The target is a PepSY domain-containing protein from Burkholderiaceae.

Target sequence: MLPLAAALAMLLAAAPPAHADKDADRARAAVQSGEILPLTRILEAVSAQYAGDVIGVKLDRDDGVWQYEVKLLLPGGSVAKLEYDAKTATLLKAKGHGLEQARKKS

Starting minibinder sequence: DEEDEEEFTEEEYEILRRALREFRERYEANGDIEEAIRYLIEEASNFNNPRVFIQLLQFFIQIYLLLELQ

Predicted starting complex, target first:
């Protein structure tokens, strides 16, 4: 049995750190100031719009715009990628085989 | 143009769904995300499917890091 601390340390050491230090400080400030919405608000928006299970999530800044990138495991095993504006929880980009069939009507 | 052509077999999909449900139930039961992650790491290694194992670990690390920001 591999101890959790060792497994987590190995994965964190293997992570690409180049953007993590600057982006993490900016992200923390943006979340704590209320500039961007908390993760739970984005997850609620995804759940309201699509069937499937979230299996990936990260907060990124692209051209000065904060985005939550969400990977969604669709029924049948395909993975879709969704990009949400972190300030408004609006969907900016969506792609994936089978994603239209997974869309919930409202 | 990003290459995110990730597809899992039907068997892998069912394993992932079940693991995500078990993780949520353990986290909601005691609020200890480290214990929930430890359970999933142990269970994922028993599946002998490294692709599913790596996907679950990456997801839980991502969730852990983002929850620390909130």
């Amino acid at each position: 049995m591999l101890p959790l601390a060792a497994a987590l340390a190995m994965l964190l050491a293997a992570a690409p750190p180049a953007h993590a230090d600057k982006d993490a400080d900016r992200a923390r400030a943006a979340v704590q100031s209320g500039e961007i919405l908390p993760l739970t608000r984005i997850l609620e928006a995804v759940s309201a719009q699509y069937a499937g299970d979230v299996i990936g999530v990260k907060l990124d800044r692209d051209d000065g715009v904060w985005q939550y990138e969400v990977k969604l495991l669709l029924p049948g095993g395909s993975v879709a990628k969704l990009e949400y504006d972190a300030k408004t929880a609006t969907l900016l980009k969506a792609k994936g085989h089978g994603l239209e069939q997974a869309r919930k009507k409202s | 143009d990003e290459e995110d052509e990730e597809e899992f077999t039907e068997e892998e999909y069912e394993i992932l769904r079940r693991a995500l449900r078990e993780f949520r139930e353990r986290y909601e039961a005691n609020g200890d995300i480290e214990e929930a992650i430890r359970y999933l790491i142990e269970e994922a290694s028993n599946f002998n499917n490294p692709r599913v194992f790596i996907q679950l670990l990456q997801f839980f690390i991502q969730i852990y890091l983002l929850l620390e920001l909130q």

Every structure and outcome here is a computed prediction, and none has been confirmed by experiment.

## Candidate 1: Glu7 and Tyr27

Threonine in place of Glu7, together with leucine in place of Tyr27, is predicted to make the binder more potent than the starting design. In the binder's opening loop, Glu7 rests against target Ser78, whereas the shorter threonine only grazes Gly77 and Ser78. Position 27, in helix 1, has no lasting target contact either way, and binder Glu34 and Ile37 let go of target Leu4. The contacts do not explain the gain, and neither swap can be credited alone. Both carry forward as the running best.

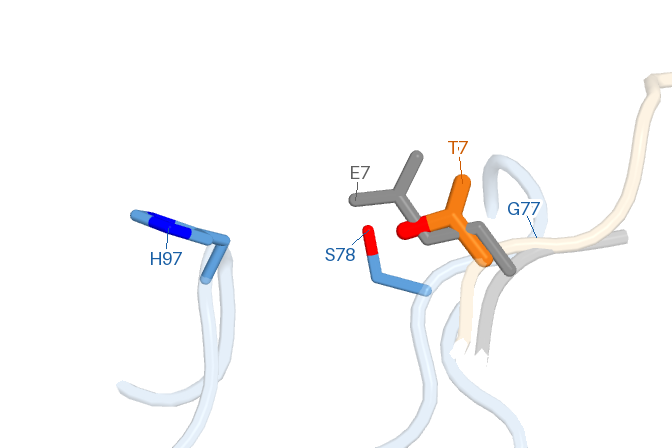
Threonine in place of Glu7 near target Gly77, Ser78 and His97, with the old side chain gray, the new one orange and target residues blue. The close-ups each come from a single predicted structure, whose polar contacts are dashed; a bond that most other predictions lack is treated as absent in the text.

## Candidate 2: Phe59 and Leu69

Carrying isoleucine in place of Phe59 and valine in place of Leu69, the binder is predicted to bind far more weakly than the running best. Both positions lie in helix 3, where Phe59 covers target strand residues Val54, Ile55 and Gly56, and Leu69 leans on target Arg28. The variant cannot be placed on the target with confidence. Smaller, beta-branched side chains may fill these sites poorly and suit a helix less well. Both swaps are dropped.

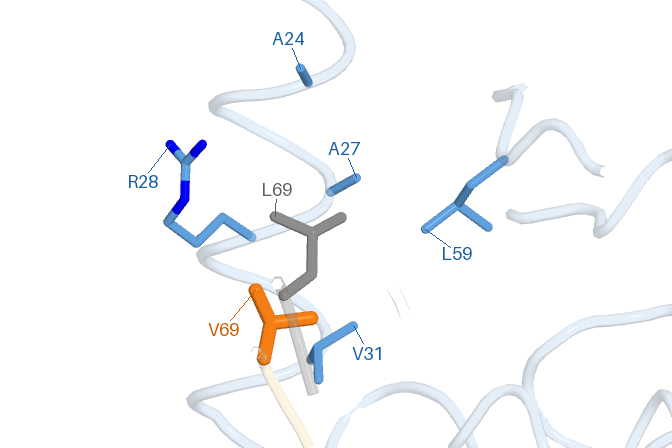
Valine in place of Leu69, with target Ala24, Ala27, Arg28, Val31 and Leu59.

## Candidate 3: Glu42 and Leu67

Introducing proline in place of Glu42 and valine in place of Leu67 is expected to raise binding. Loop position 42 stays clear of the target, and the valine in helix 3 gives up leucine's faint touch on target Leu39. Elsewhere, binder Ile33 settles onto Leu39, while binder Leu57 leaves target Leu11. Proline may stiffen the loop, or valine may let the helices repack, but the effects cannot be separated. Both swaps join the running best.

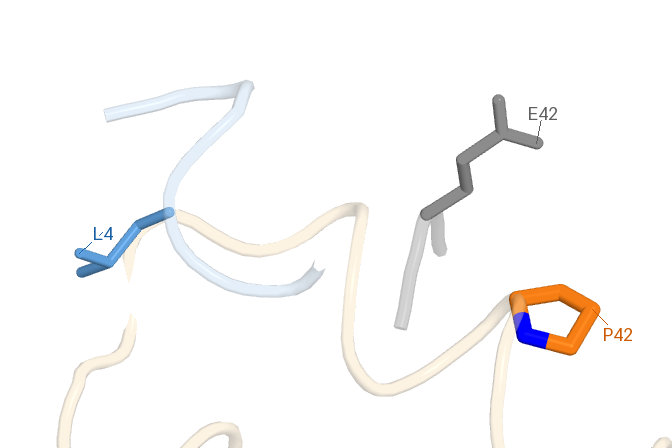
Proline in place of Glu42, with target Leu4.

## Candidate 4: Phe59

Tyrosine in place of Phe59 is predicted to leave the binder less potent than the running best. The ring still lies over target Val54, Ile55 and Gly56, but binder Ile33 and Ile63 both lose hold of target Leu39. Tyrosine adds only a hydroxyl, which may be awkward to accommodate in this nonpolar setting and may nudge the surrounding packing. Phe59 stays.

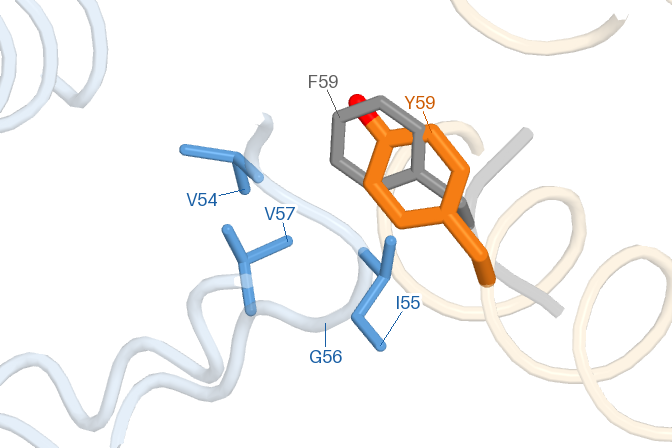
Tyrosine in place of Phe59, with target Val54, Ile55, Gly56 and Val57.

## Candidate 5: Asn30

With threonine in place of Asn30, the binder shows improved predicted binding relative to the running best. Neither side chain at this helix 1 position contacts the target consistently, but nearby binder Ile33 gains packing against target Thr40. The benefit is probably indirect, perhaps a small adjustment in how helix 2 is presented. The swap is kept.

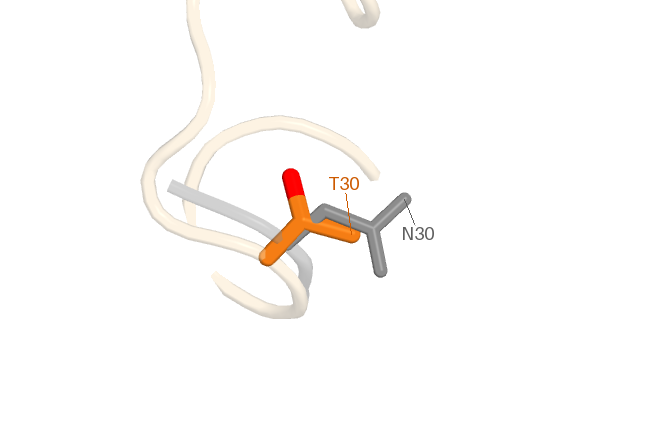
Threonine in place of Asn30, with no target residue close enough to draw.

## Candidate 6: Phe23

Introducing histidine in place of Phe23 is expected to lower binding sharply. Phe23, in helix 1, only brushes target Leu43, yet the variant has no reliable bound arrangement. Such a light contact hardly explains the loss. More plausibly, the hydrophobic ring supports the binder's own core, where a polar imidazole would fit badly. The swap is discarded.

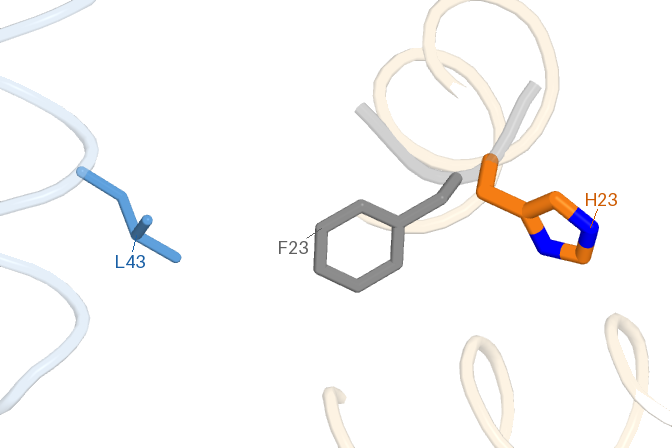
Histidine in place of Phe23 near target Leu43, with the variant overlaid on the earlier design's pose.

## Candidate 7: Leu20 and Leu66

Glutamine in place of Leu20, with methionine in place of Leu66, is predicted to render the binder far less potent than the running best. In helix 1, Leu20 packs against target Asp53 and Ile55; glutamine keeps Asp53 but trades Ile55 for Val54. In helix 3, methionine retains leucine's contacts with target Leu39, Val57, Leu59 and Tyr68, and adds Lys58. Binder Leu27 gains target Thr40, but binder Leu16 loses Ile55 and binder Ile63 loses Leu39.

Weaker hydrophobic cover over Ile55 is a plausible cause, although methionine may contribute. Neither swap is kept.

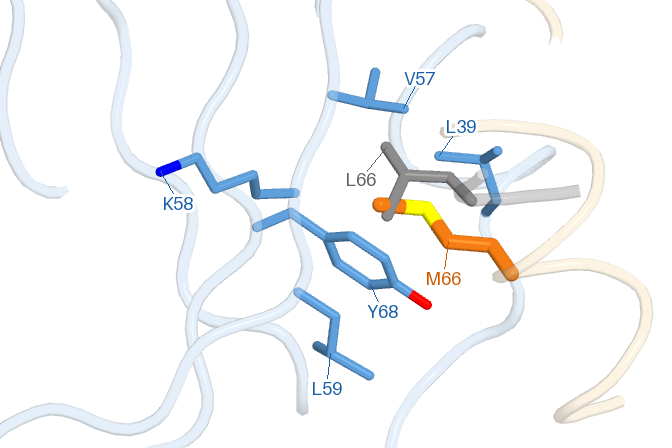
Methionine in place of Leu66, with target Leu39, Val57, Lys58, Leu59 and Tyr68.

## Candidate 8: Phe59 and Leu69

Carrying leucine in place of Phe59 and methionine in place of Leu69, the binder is greatly impaired in predicted binding. In the running best, Phe59 spans target Val54 through Val57 and Leu69 meets target Arg28; the variant has no trustworthy placement. Both new residues suit helices, so beta-branching cannot explain every loss here. A flat, nonpolar ring may best cover the space above Gly56, which has no side chain, though the change at position 69 clouds that inference. Both swaps are set aside.

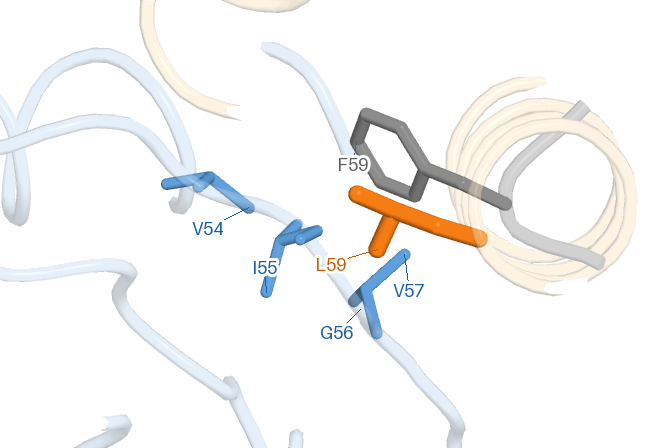
Leucine in place of Phe59 beside target Val54, Ile55, Gly56 and Val57, with the variant overlaid on the earlier design's pose.

## Candidate 9: Phe8

Introducing histidine in place of Phe8 is expected to weaken binding severely. From the opening loop, Phe8 nestles against target Ile55, Leu73 and Val79, while its backbone hydrogen-bonds to that of Gly77. Histidine holds none of these steadily. Binder Glu6 also loses its salt bridge to target Lys71, and binder Gln55 its hydrogen bond to the target's Ile55 backbone. The phenyl ring seems to anchor the loop on a hydrophobic patch, holding neighboring polar groups in position. Phe8 stays.

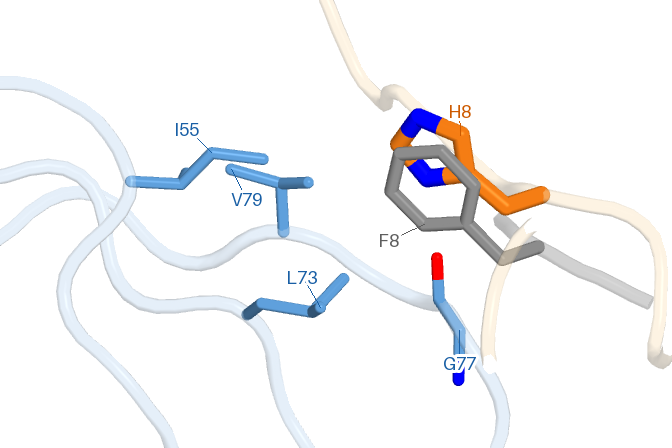
Histidine in place of Phe8, with target Ile55, Leu73, Gly77 and Val79.

## Candidate 10: Glu28 and Leu66

Glutamine in place of Glu28, plus valine in place of Leu66, is predicted to make the binder less potent than the running best. Position 28, in helix 1, skims target Ser47 with either residue. Valine keeps target Leu39 but no longer reaches Val57, Leu59 or Tyr68. Its shorter side chain probably underfills this hydrophobic pocket, though the lost charge at position 28 could also matter. Neither swap carries forward.

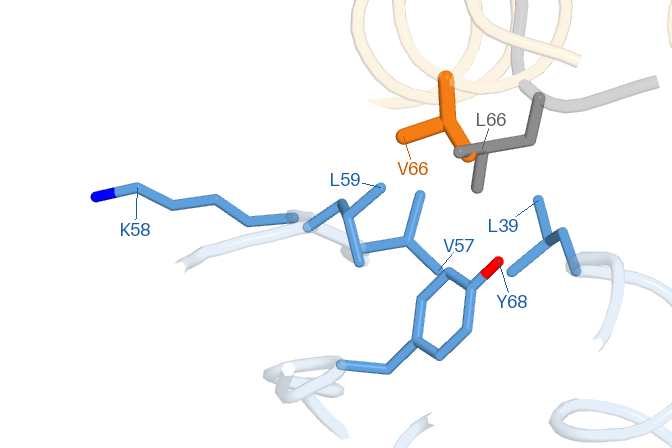
Valine in place of Leu66, with target Leu39, Val57, Lys58, Leu59 and Tyr68.

## Candidate 11: Ile33 and Gln62

With leucine in place of Ile33 and tryptophan in place of Gln62, the binder is predicted to bind much more poorly than the running best. Ile33, in helix 2, sits against target Leu39 and Thr40. Gln62, in helix 3, packs against target Val57 and hydrogen-bonds to its backbone. No dependable complex emerges for the variant. A bulky indole may be unable to reproduce the amide's bond to the strand, and leucine's different branching may also disturb the fit. Both swaps are dropped.

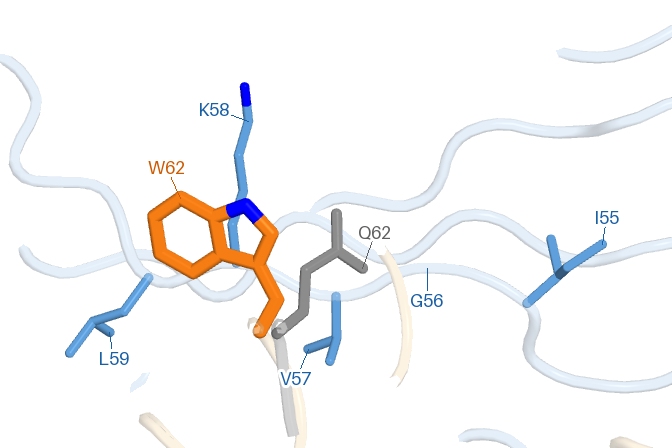
Tryptophan in place of Gln62 beside target Ile55 through Leu59, with the variant overlaid on the earlier design's pose.

## Candidate 12: Glu68

Introducing glutamine in place of Glu68 is expected to leave binding essentially intact. This helix 3 position has no persistent target contact with either residue, so its charge appears to matter little. The running best keeps Glu68.

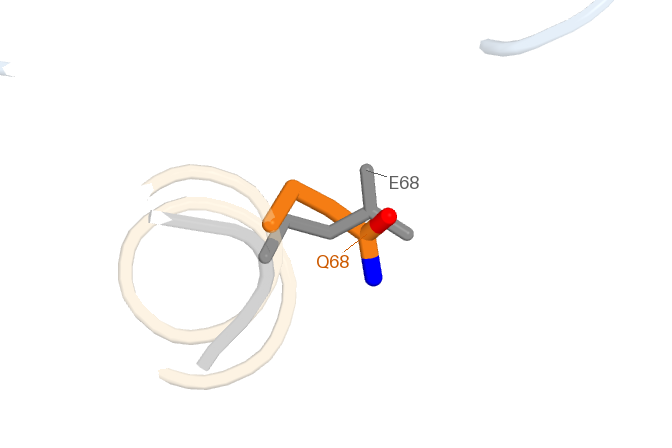
Glutamine in place of Glu68, with no target residue near enough to show.

## Candidate 13: Ile33 and Gln62

Leucine in place of Ile33, now with isoleucine in place of Gln62, is predicted to render the binder far less potent than the running best. Again, no convincing bound structure appears. Isoleucine's side chain cannot replace glutamine's hydrogen bond to the target's Val57 backbone, so losing that amide could explain both this candidate and the tryptophan one. However, both also carry Leu33, which may itself spoil the packing on target Leu39 and Thr40. Neither swap is kept.

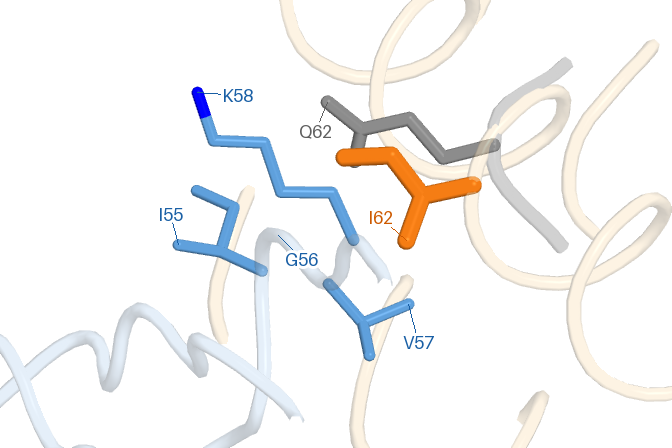
Isoleucine in place of Gln62 beside target Ile55 through Lys58, with the variant overlaid on the earlier design's pose.

## Candidate 14: Leu20

Carrying asparagine in place of Leu20, the binder is heavily impaired in predicted binding. Leucine's packing against target Asp53 and Ile55 gives way to a glancing contact with Val54, and the binder shifts on the target. Binder Ile33 loses target Leu39 and Thr40, and binder Ile63 loses Leu39 too. This lone swap supports the reading of the earlier glutamine: position 20 appears to need a hydrophobic side chain against Ile55. Leu20 stays.

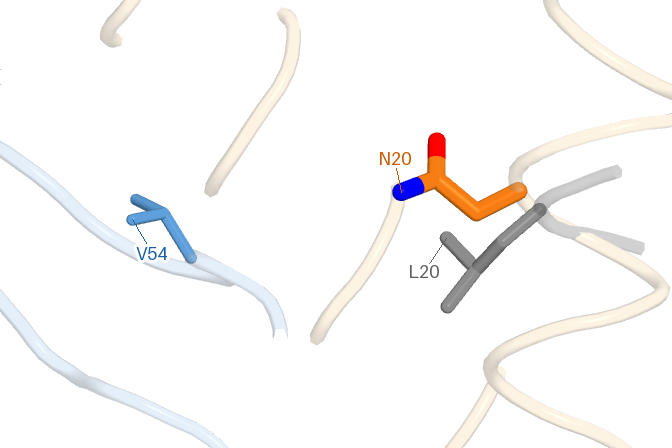
Asparagine in place of Leu20 near target Val54, with the old binder overlaid on the new pose.

## Candidate 15: Asp1

Introducing serine in place of Asp1 is expected to strengthen binding. Neither residue at the binder's N-terminus engages the target steadily, so the contacts offer no explanation. Removing a negative charge from this very acidic stretch might help. Ser1 enters the running best.

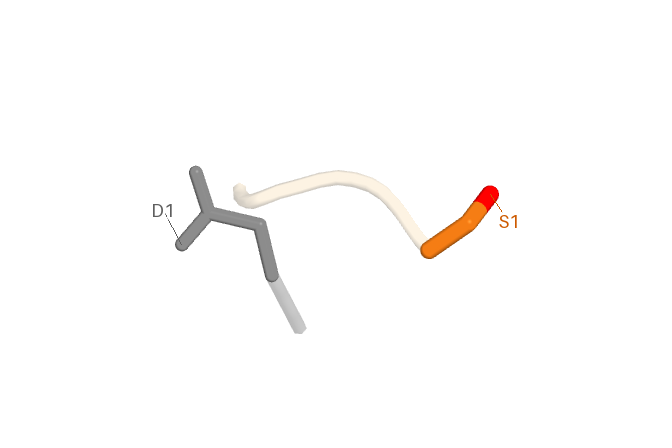
Serine in place of Asp1, with the old binder overlaid on the new pose and no target residue close enough to draw.

## Candidate 16: Glu34

Glutamine in place of Glu34 is predicted to leave the binder about as potent as the running best. This helix 2 position now makes no stable target contact, with or without its charge. Removing an acidic group is evidently not always helpful, and Glu34 stays.

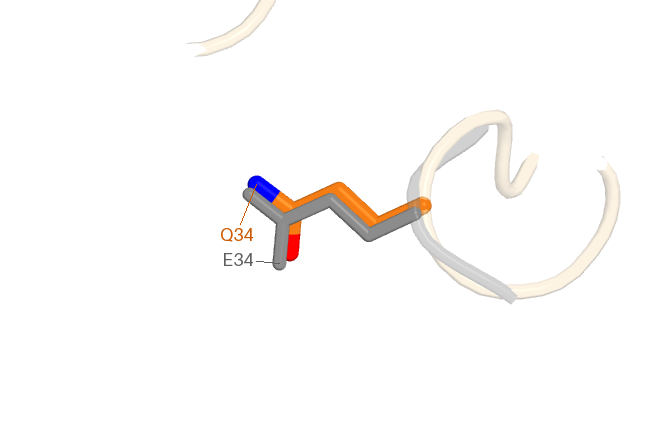
Glutamine in place of Glu34, with no target residue in drawing range.

## Candidate 17: Glu2

With aspartate in place of Glu2, the binder is roughly unchanged in predicted binding. The swap shortens a loop side chain while preserving its charge, and neither version holds on to the target. It is not carried forward.

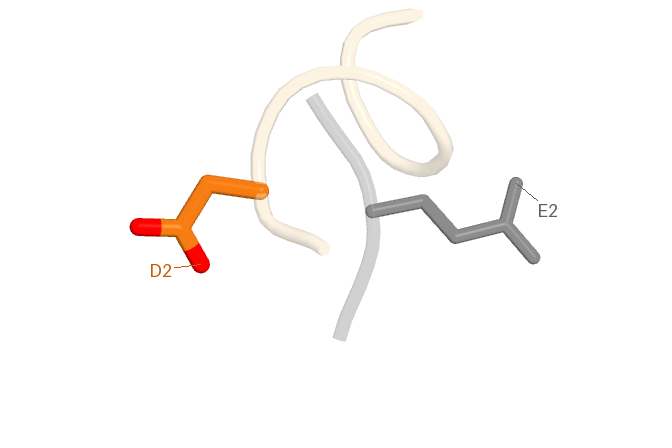
Aspartate in place of Glu2, with the old binder overlaid on the new pose and no target residue near enough to show.

## Candidate 18: Tyr13

Introducing glutamine in place of Tyr13 is expected to lower binding greatly. From helix 1, the tyrosine lies across target Leu73, Pro75 and Gly77. Glutamine keeps only Gly77, adding a hydrogen bond to its backbone. Binder Arg17 gains a salt bridge to target Asp53 and packing on Leu73, and binder Glu5 reaches target His97. Meanwhile, binder Phe8 and Leu20 lose Leu73, and binder Leu16 loses target Ile55. The new contacts apparently cannot repay the disruption of this hydrophobic cluster. Tyr13 stays.

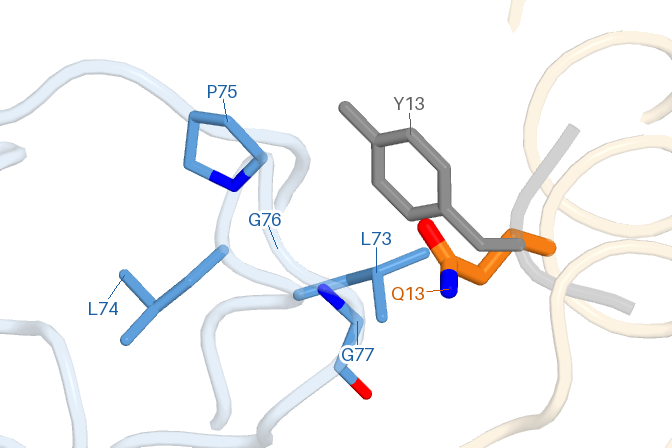
Glutamine in place of Tyr13, with target Leu73, Leu74, Pro75, Gly76 and Gly77.

## Candidate 19: Glu6 and Tyr64

Alanine in place of Glu6, along with phenylalanine in place of Tyr64, is predicted to make the binder less potent than the running best. In the opening loop, Glu6 forms a salt bridge with target Lys71, packs against Val79 and shares a backbone hydrogen bond with it. Alanine merely brushes Gly77 and Val79. Position 64, in helix 3, remains off the interface, but binder Phe59, Leu66 and Gln70 lose target Val57, Leu59 and Val31, respectively. A loosened loop is the likelier cause, though the swaps are not tested apart. Both are dropped.

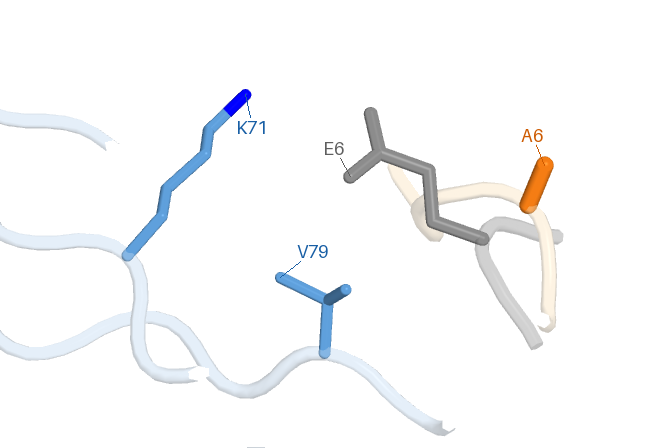
Alanine in place of Glu6, with target Lys71 and Val79.

## The overall best

Candidate 15 is the overall best, with a confidently modelled interface and far better predicted binding than the starting design. It carries Ser1, Thr7, Leu27, Thr30, Pro42 and Val67.

Final sequence: SEEDEETFTEEEYEILRRALREFRERLEATGDIEEAIRYLIPEASNFNNPRVFIQLLQFFIQIYLLVELQ

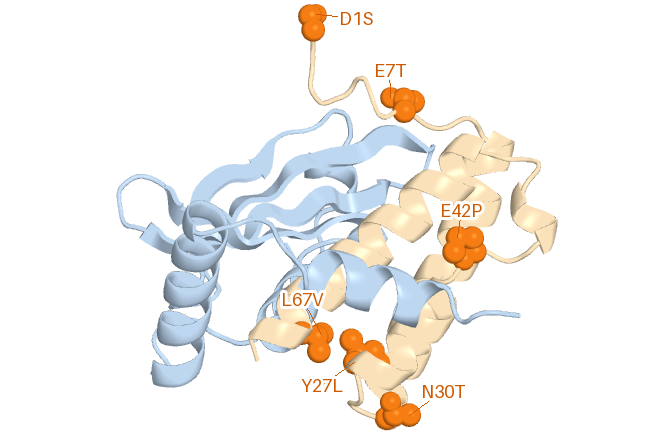
The whole final complex, with the target pale blue, the binder pale orange and side chains that differ from the start as orange spheres.

## What this target wants

The predictions favor hydrophobic cover of the target's strands. Binder Phe8, Tyr13, Leu16 and Leu20 cluster over target Ile55, Leu73 and Val79, with aromatic rings preferred at 8 and 13 and a nonpolar side chain at 20. Phe59 lies along target Val54 to Val57 and fares best as an unmodified phenyl ring. Around target Leu39, binder Ile33, Ile63 and Leu66 form another patch, where leucine reaches partners that valine misses. Binder Leu69 rests on target Arg28.

Polar groups appear to hold this packing in register. Binder Glu6 and Arg24 pair with target Lys71 and Asp53. The amides of binder Gln55, Gln62 and Gln70 bond to the target backbone at Ile55, Val57 and Leu39, with Gln70 also bonding to Tyr68. Evidence for positions 6, 33, 62, 66 and 69 comes only from paired swaps, and the other contacts at 16, 24, 55, 63 and 70 are never tested directly.

The predictions argue against shrinking the hydrophobic anchors or making them more polar, including binder Phe23, which scarcely meets the target. They favor preserving the central contacts and refining the positions around them, since every retained swap lies at the edge of the interface or outside it.